Replacements in a minibinder against an alpha-1,2-fucosyltransferase

The target, an alpha-1,2-fucosyltransferase sequence from Panagrolaimus sp. JU765: MCVHIRRGDFLTDIMLETTKEFTVPAIKFAYDYVKLKTKSPQISLVFIGNDPEFVHSLQIPKLFANTYSSEKLSRGEDICFGIHYCDSMIMTASGSTFSWWISYLMKPDSIIFYNSQVEKFSNFSKDYHDFDIFPPEWIKLTLKNNEVKLETKWWHQRNNKLPDLPSIDLQPWS

The starting binder, 69 residues long: MTKRKRELKKAFKKLKRRLADYGLAKYMPGIDEDEMVDAADELMKKQGMENPYSAMFLIVMGEIMYRYQ

Here is the predicted structure of the unmutated complex.
């Protein structure tokens, strides 16, 4: 199980960065989901991305056989590792196209989770359609009352108060 | 040039202007519009995407993140 961490880059003023409040409960949710889905006896956790001090500050549940961090890897090495060695991914900052492209290029049966909250500022992303960007098979997550749960509504609809979008009616990506 | 590629050119210009409005114009030099339009067109076809701006966002921001992250 891989977790992409994105903090303190040039998009931090626009897109939502990785938070502890989402990331810790998202790891627990994803563990339970993957454990049930794959029936794997042991799951390892791998952090990719940036901000190793933030990663070390996380209070991770003692559920994983091993926990690793990619803090010595280059961007190209993080991409290669994510695509070829991760069986699941948690996109903690879903406005990050870096984690999106890794997830898109992962093996077809990989389990992808993402934060349904995309941005800080609605004006930058008002033409950004999460229903077009995120495949319907990717697992949309939301934080409610310090718990991570499945989200059923698209961020574009919630954030822009738009009616249901019948033209996108959950058709699978081809 | 197809209708989709015309809409993608508009989406590229819109994204470029929006980046400039947020003080991020310095990341656009060296990013070729025609290359981004062709890549976004291919992504839209492969993924069945309907929104040119969403496709252009993925392509352009992916290129910027690759160069400057």
């Amino acid at each position: 199980m891989c977790v992409h961490i994105r903090r303190g880059d040039f998009l931090t003023d626009i897109m939502l960065e990785t938070t502890k409040e989402f990331t810790v409960p998202a790891i627990k949710f994803a563990y339970d989901y993957v454990k049930l889905k794959t029936k794997s006896p042991q799951i390892s956790l791998v952090f990719i991305g940036n901000d190793p001090e933030f990663v070390h500050s996380l209070q991770i549940p003692k559920l994983f056989a091993n926990t690793y961090s990619s803090e010595k890897l280059s961007r190209g090495e993080d991409i290669c590792f994510g695509i070829h060695y991760c069986d699941s991914m948690i996109m903690t900052a879903s406005g990050s196209t870096f984690s999106w492209w890794i997830s898109y290029l992962m093996k077809p049966d990989s389990i992808i989770f993402y934060n349904s909250q995309v941005e800080k500022f609605s004006n930058f992303s008002k033409d950004y359609h999460d229903f077009d960007i995120f495949p319907p098979e990717w697992i949309k997550l939301t934080l409610k009352n310090n718990e991570v749960k499945l989200e059923t509504k698209w961020w574009h609809q919630r954030n822009n108060k738009l009616p249901d979008l019948p033209s996108i009616d959950l058709q699978p990506w081809s | 040039m197809t209708k989709r590629k015309r809409e993608l050119k508009k989406a590229f210009k819109k994204l470029k202007r929006r980046l400039a409005d947020y003080g991020l114009a310095k990341y656009m030099p060296g990013i070729d519009e025609d290359e981004m339009v062709d890549a976004a067109d291919e992504l839209m076809k492969k993924q069945g995407m309907e929104n040119p701006y969403s496709a252009m966002f993925l392509i352009v921001m992916g290129e910027i993140m690759y160069r400057y992250q």

The site spans helices and loops of the target. The binder's fourth helix runs past target Phe10, Thr97, Trp100, Trp101 and Ile133 and ends near Arg75. Its first helix meets target Phe124 and Asp127, its second Phe10, and its third Trp101 and Tyr104, while the loop after the third helix hydrogen-bonds to target Asp127, His129 and Asp132.

All structures and outcomes here are computed predictions, and none has been measured in an experiment. Each design is made from the running best, initially the starting binder, and compared with it.

Design 1. Binder Tyr22 goes to Leu and Phe57 to Ile. Tyr22 rests against target Ile14 and Phe124, and Phe57 sits among target Met15, Thr97, Phe124 and Tyr128. Of the two designs, the better predicted binder is the running best, which stays. The variant cannot be placed reliably on the target, so its contacts are unknown. Smaller aliphatic side chains may fill the space around Phe124 less well than rings do, but either replacement could be responsible.

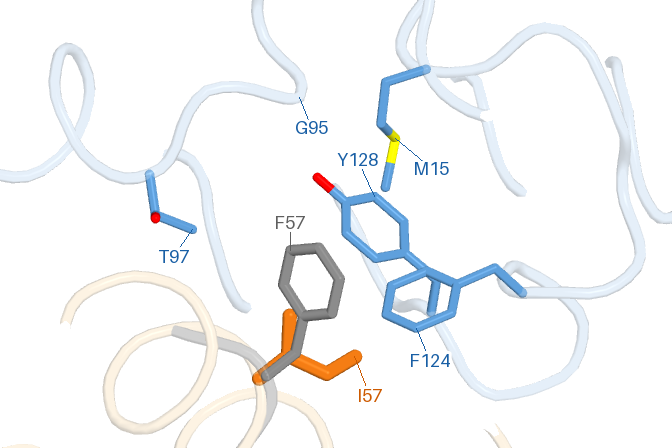
Binder Phe57 to Ile near target Met15, Thr97, Phe124 and Tyr128, with the old side chain gray, the new one orange and target residues blue. Each close-up shows one of several predicted models, with close polar atoms joined by dashes; some don't hold up in repeat predictions, and the text doesn't count them.

Design 2. Binder Leu43 goes to Ala and Tyr66 to Leu. Leu43, in the third helix, touches target Trp101, and the backbone of Tyr66, in the fourth, hydrogen-bonds to target Arg75. The pair is predicted to make the binder far inferior to the running best and is dropped. Again no trustworthy bound arrangement emerges. Alanine would cover less of the tryptophan, and either replacement might disturb the binder's own fold, but their effects cannot be separated.

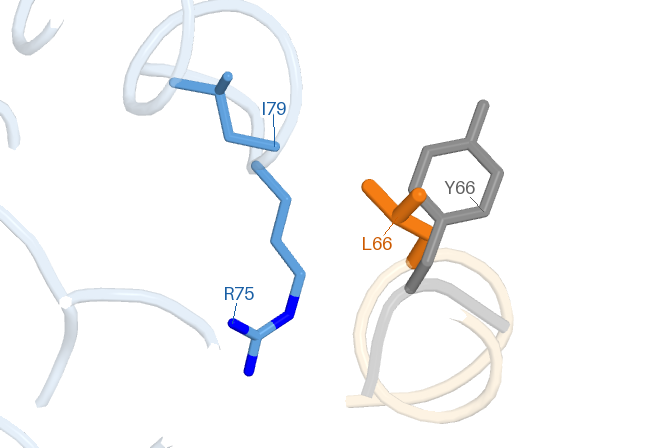
Binder Tyr66 to Leu, with target Arg75 and Ile79.

Design 3. Binder Tyr68, near the C-terminus, goes to His. The tyrosine only grazes target Arg75. Relative to the running best, the variant is expected to bind about the same, and it is not kept. Histidine makes equally marginal contact with Arg75, so there is probably little to gain or lose between these rings.

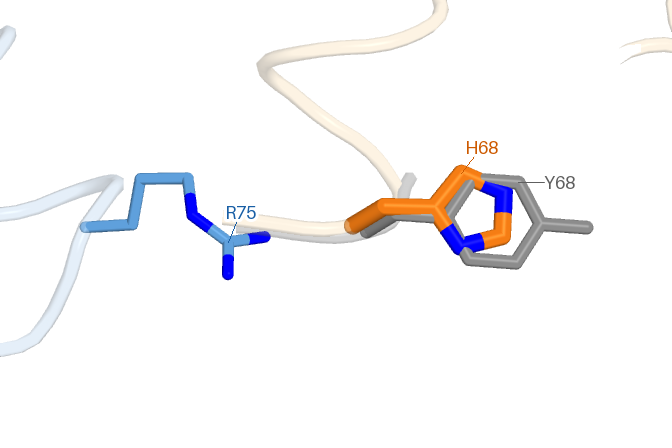
Binder Tyr68 to His beside target Arg75.

Design 4. Binder Gln47, in the third helix, goes to Arg. The glutamine hydrogen-bonds to target Tyr104 and lies against it and Trp173. The variant gains predicted affinity and becomes the running best. Arg47 lies along target Trp100, Tyr104, Ile133 and Pro135 and hydrogen-bonds to the backbone of Asp132 and Ile133. Arginine likely suits this spot because its long stem can cover nonpolar surface while its guanidinium group reaches backbone carbonyls.

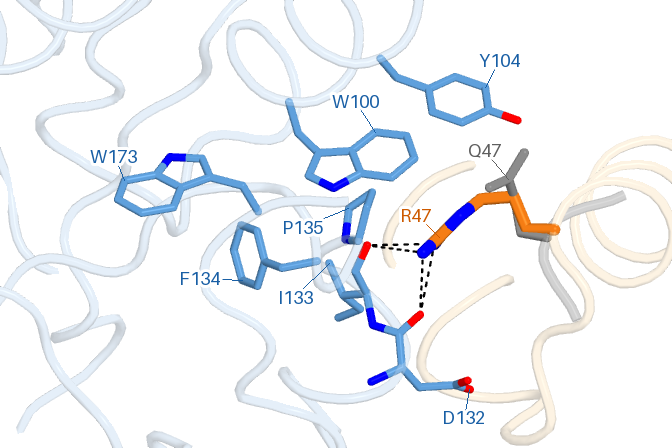
Binder Gln47 to Arg among target Trp100, Tyr104, Asp132, Ile133, Pro135 and Trp173.

Design 5. Binder Lys14 and Ile59 both go to Asp. Lys14, in the first helix, forms a salt bridge with target Asp127, and Ile59, in the fourth, touches target Trp101. The modelled result is a loss in affinity, so the running best stands. Asp14 puts a negative charge next to Asp127, Asp59 has no stable contact, and binder Glu50 loses its backbone bond to target Asp132. Charge repulsion and lost hydrophobic contact are both plausible causes.

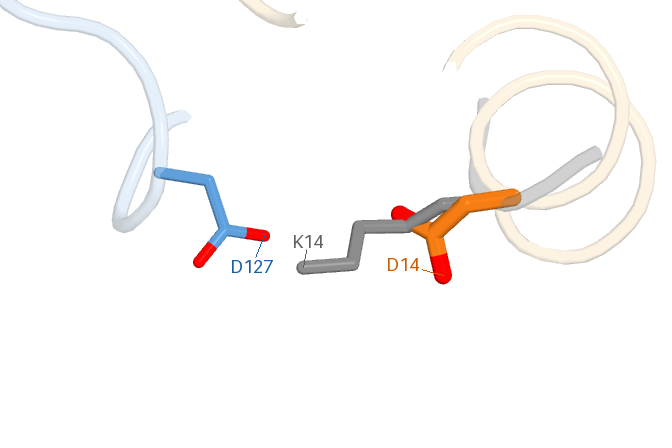
Binder Lys14 to Asp beside target Asp127.

Design 6. The binder's last residue, Gln69, goes to Gly. It rests against target Arg75 and hydrogen-bonds to it through the backbone. The variant shows better predicted binding and is carried forward. The backbone of Gly69 bonds to target Arg6 instead, and binder Met65 also comes into contact with Arg6. Glycine's flexibility may let the chain end settle more comfortably.

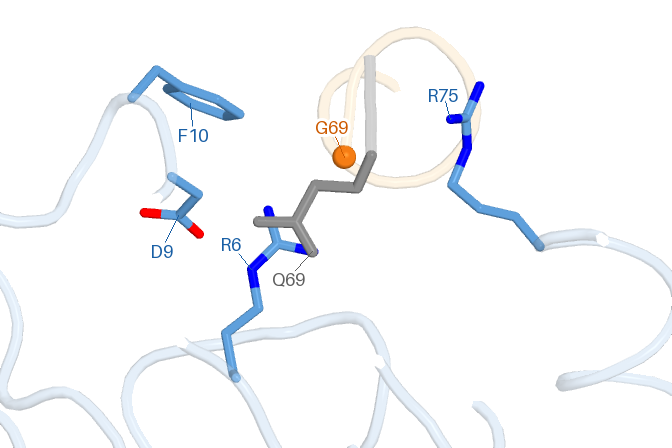
Binder Gln69 to Gly, with target Arg6, Asp9, Phe10 and Arg75.

Design 7. Binder Ile64, which touches target Phe10 from the fourth helix, goes to Leu. Neither the variant nor the running best is clearly the better predicted binder, so Ile64 stays. Leucine keeps the Phe10 contact, suggesting that either hydrophobic shape serves. Binder Leu24 and Tyr68 pick up contacts with target Ile14 and Phe10, respectively, while Gly69 loses its bond to target Arg6, which may therefore not be essential.

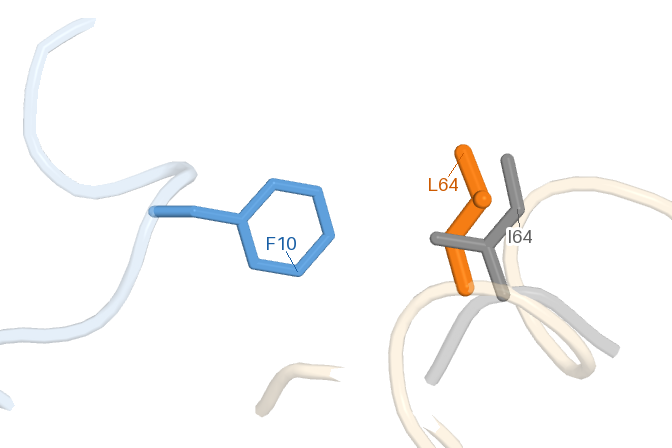
Binder Ile64 to Leu against target Phe10.

Design 8. Binder Gly62 goes to Phe and Met65 to Glu, both in the fourth helix. Gly62 makes a backbone hydrogen bond to target Thr97, and Met65 touches target Arg6 and Phe10. Together they are predicted to make the binder superior to the running best, and both are carried forward. Phe62 keeps the backbone bond and nestles among target Ile79, Thr97, Phe98 and Trp101. Glu65 forms a salt bridge with target Arg6, hydrogen-bonds to Ser96 and Thr97, and touches Leu11 and Phe98. Binder Met61 and Arg67 lose backbone bonds to target Thr97 and Arg75, respectively. A carboxylate seems well matched to this cluster of hydrogen-bond donors, but this design alone cannot divide the credit.

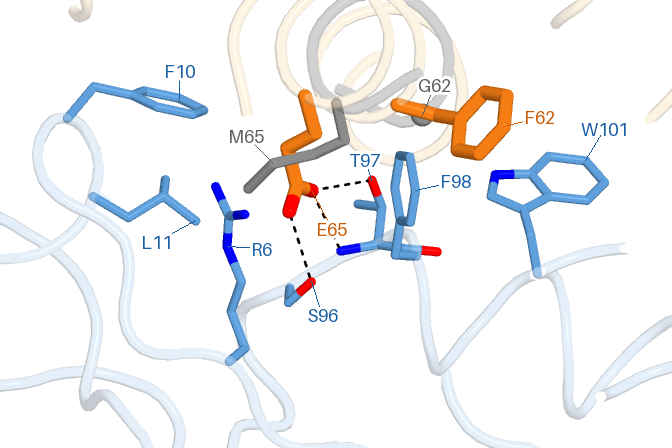
Binder Met65 to Glu and Gly62 to Phe, with target Arg6, Phe10, Ser96, Thr97, Phe98 and Trp101.

Design 9. Binder Leu58 goes to Val and Glu65 to Tyr. Leu58 touches target Trp100 and Ile133 and bonds to Trp101 through its backbone, while Glu65 holds target Arg6, Ser96 and Thr97. Relative to the running best, the variant is expected to bind worse, and it is set aside. Val58 retains leucine's partners. Tyr65 lies against target Arg6, Phe10, Arg75 and Phe98 but gives up the salt bridge and the bonds to Ser96 and Thr97. That loss is the likelier cause, although valine, which fits helices less well than leucine, may contribute.

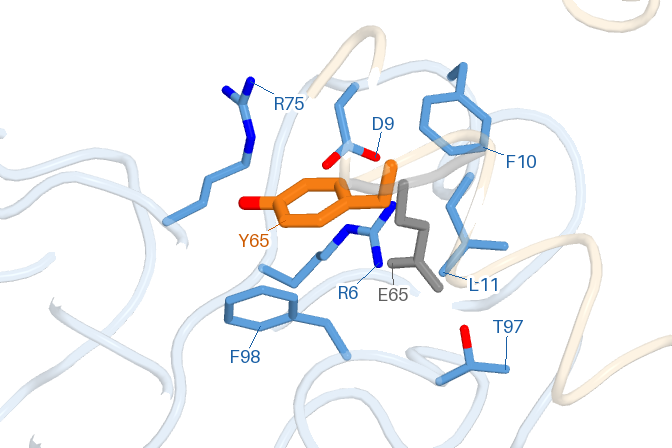
Binder Glu65 to Tyr, with target Arg6, Phe10, Arg75, Thr97 and Phe98.

Design 10. Binder Tyr53, early in the fourth helix, goes to Phe. The tyrosine lies against target Asp127 and Tyr128. The variant roughly keeps its predicted affinity and is not adopted. Phe53 touches target Phe124 and Asp127, so the ring still finds a place, and the hydroxyl appears dispensable.

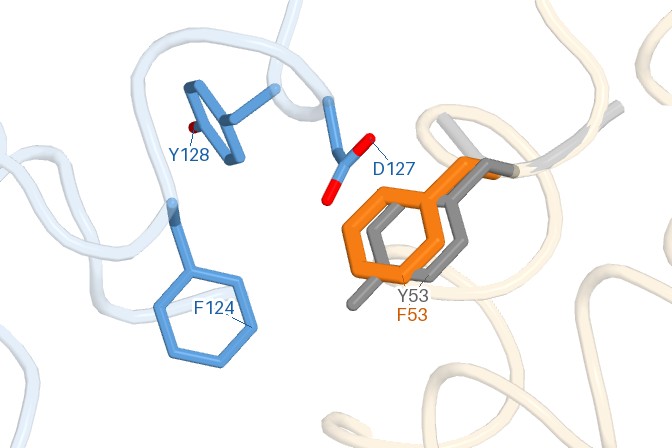
Binder Tyr53 to Phe near target Phe124, Asp127 and Tyr128.

Design 11. Binder Ser54, in the fourth helix, goes to Tyr. The serine hydrogen-bonds to the backbone of target His129 and touches Ile133. The computed result is a large loss in affinity, and Ser54 stays. Tyr54 makes extensive contact, bonding to the backbone of target Asp127, Tyr128 and His129 and reaching Asp132 and Ile133. However, binder Arg47 loses its contact with target Trp100 and its bonds to the Asp132 and Ile133 backbone. The bulky ring probably forces a rearrangement that costs more than its own contacts return.

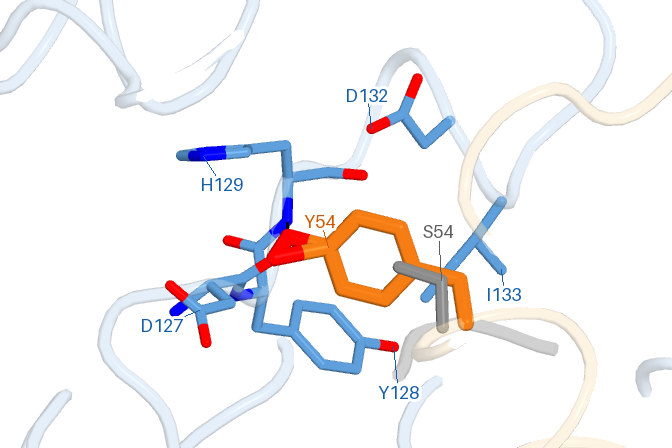
Binder Ser54 to Tyr, with target Asp127, Tyr128, His129, Asp132 and Ile133.

Design 12. Binder Arg18, in the first helix, goes to Lys. The arginine forms a salt bridge with target Asp127, bonds to the backbone of Phe124, and touches both Phe124 and the like-charged Lys126. The variant shows essentially unchanged predicted binding, so Arg18 remains. Lys18 preserves the salt bridge and the Phe124 interactions and also bonds to the backbone of target Asn123. Either long, positive side chain seems adequate.

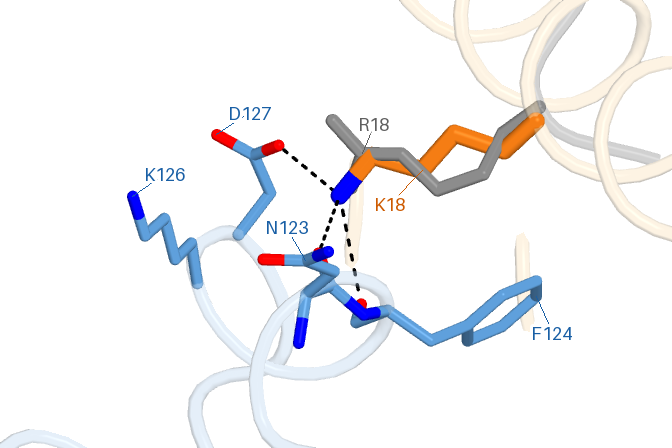
Binder Arg18 to Lys, with target Asn123, Phe124, Lys126 and Asp127.

Design 13. Binder Glu65, the partner of target Arg6, Ser96 and Thr97, goes to Lys. Of the two designs, the running best is by far the better predicted binder, and it stays. Lys65 finds a salt bridge with target Asp9 and touches Phe10 and Phe98, but the glutamate's polar network is gone. Farther off, binder Met49 and Glu50 lose hold of target Asp132, though binder Asn51 and Ser54 now bond to it. This lone replacement suggests that the pocket by Arg6 wants a negative hydrogen-bond acceptor, and that a different salt bridge is no substitute.

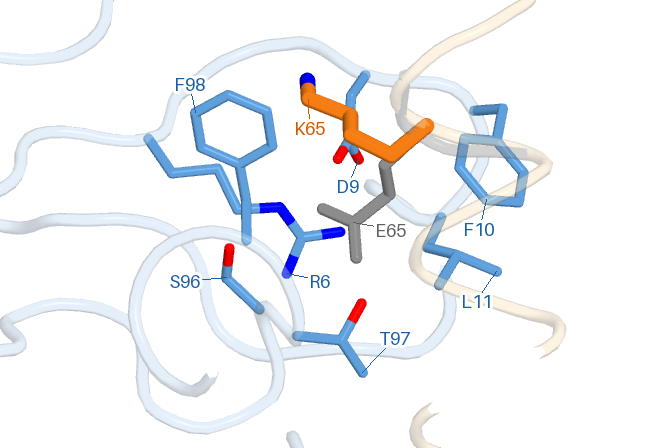
Binder Glu65 to Lys, with target Arg6, Asp9, Phe10, Ser96, Thr97 and Phe98.

Design 14. Binder Glu50, in the loop before the fourth helix, goes to Asn. Its contact is a backbone hydrogen bond to target Asp132. The replacement is predicted to leave the binder on par with the running best and is not kept. Asn50 makes the same bond, which presumably explains why the side chain matters little.

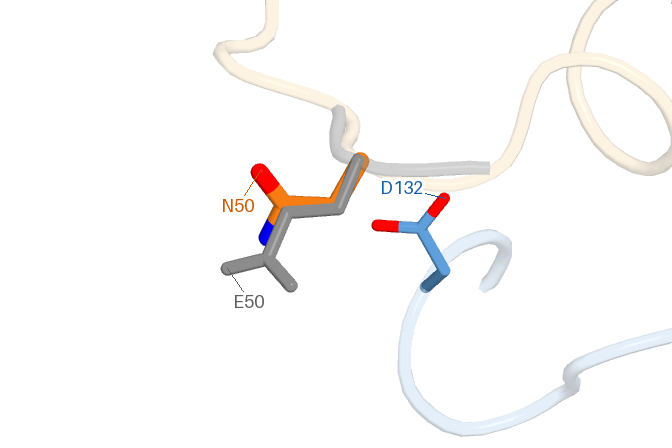
Binder Glu50 to Asn beside target Asp132.

Design 15. Binder Lys9 goes to Arg and Phe62 goes back to Gly. Lys9, in the first helix, has no lasting contact with the target, whereas Phe62 touches target Ile79, Thr97, Phe98 and Trp101. Relative to the running best, the variant is expected to bind better, and both replacements are carried forward. Arg9 also stays clear of the target. Gly62 gives up the ring's contacts but keeps its backbone bond, and binder Met61 and Arg67 regain their backbone bonds to target Thr97 and Arg75. Glycine may let the helix sit closer, though an indirect effect of Arg9 cannot be excluded. In hindsight, Glu65 is the likelier source of the gain in design 8.

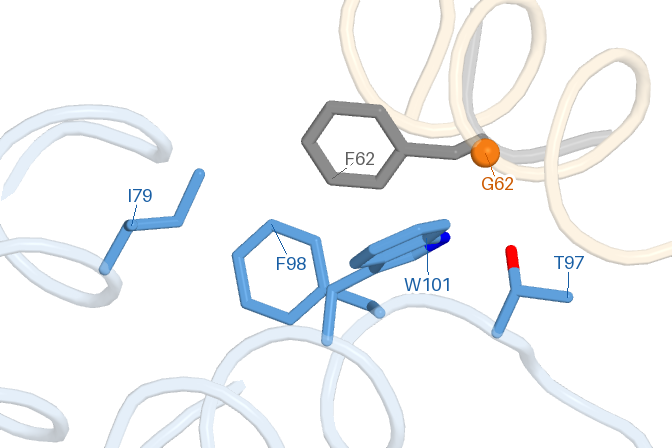
Binder Phe62 to Gly, with target Ile79, Thr97, Phe98 and Trp101.

Design 16. Binder Leu19, which touches target Phe124 from the first helix, goes to Glu. The variant loses a great deal of predicted affinity and is dropped. Glu19 makes no stable contact, and binder Ser54 and Tyr68 lose their interactions with target His129 and Phe10, respectively. A carboxylate is probably a poor neighbor for the phenyl ring and costly to bury.

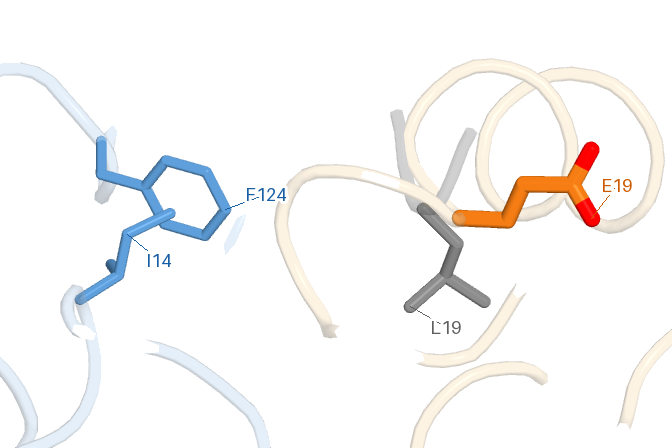
Binder Leu19 to Glu near target Ile14 and Phe124.

Design 17. Binder Lys14, salt-bridged to target Asp127, goes to Arg. The modelled result is no real change in affinity, and Lys14 stays. Arg14 forms the same salt bridge, suggesting that the positive charge counts for more than the group carrying it.

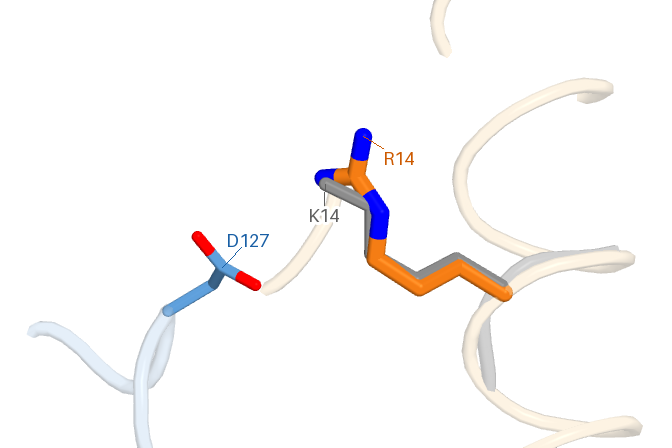
Binder Lys14 to Arg beside target Asp127.

Design 18. Binder Leu19, in contact with target Phe124, goes to Lys. The variant shows much poorer predicted binding and is not kept. Lys19 fails to engage the target, and binder Glu65 loses its distant salt bridge with target Arg6. Since both charges fare badly here, the likely need is for a hydrophobic side chain, which may also support the binder's own packing.

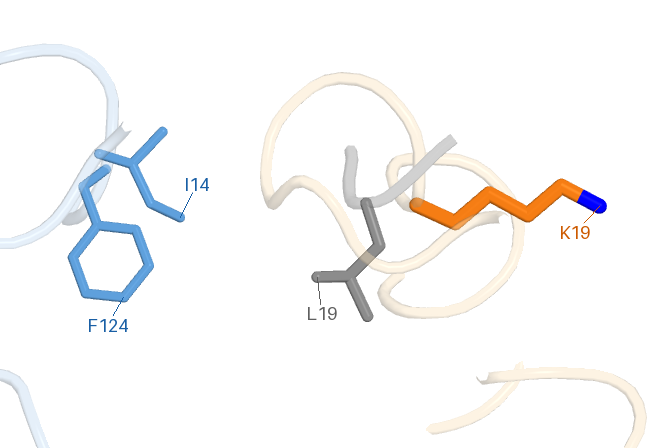
Binder Leu19 to Lys near target Ile14 and Phe124.

The best design overall is design 15, which differs from the start by Lys9 to Arg, Gln47 to Arg, Met65 to Glu and Gln69 to Gly. It is predicted to bind far better than the starting binder, and its interface is modelled with confidence.

Its sequence: MTKRKRELRKAFKKLKRRLADYGLAKYMPGIDEDEMVDAADELMKKRGMENPYSAMFLIVMGEIEYRYG

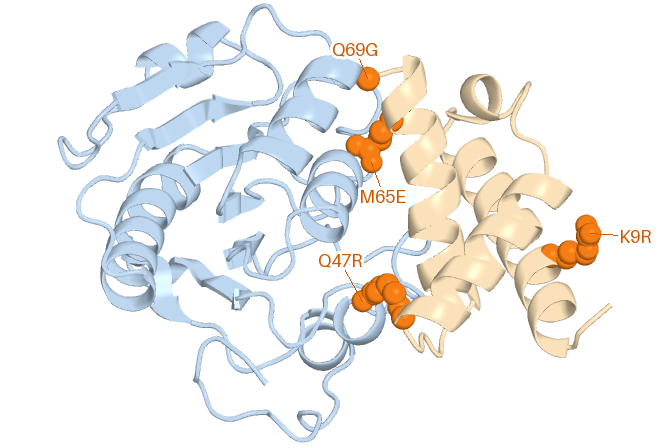
The final complex, with the target pale blue, the binder pale orange and the side chains that differ from the start as orange spheres.

The predictions favor a binder with polar anchors set among hydrophobic contacts. The best-supported anchors are Arg47, reaching the backbone of target Asp132 and Ile133, and Glu65, engaging target Arg6, Ser96 and Thr97. Target Asp127 is well served by Lys or Arg at binder positions 14 and 18, and target Phe124 by hydrophobic Leu19. Binder Tyr22, Phe57, Leu43, Leu58, Ile59 and Tyr66 are worth retaining, although the evidence for each comes only from paired replacements.

Small residues are favored at binder position 54, at the terminal position 69 and, less certainly, at 62. The conservative swaps tried at 50, 53, 64 and 68 make little predicted difference. The predictions argue against either charge at 19, a positive charge at 65, a bulky ring at 54, and probably acids at 14 and 59. Extra contacts from a larger side chain appear to be a poor trade when they cost neighboring residues their hydrogen bonds to the target.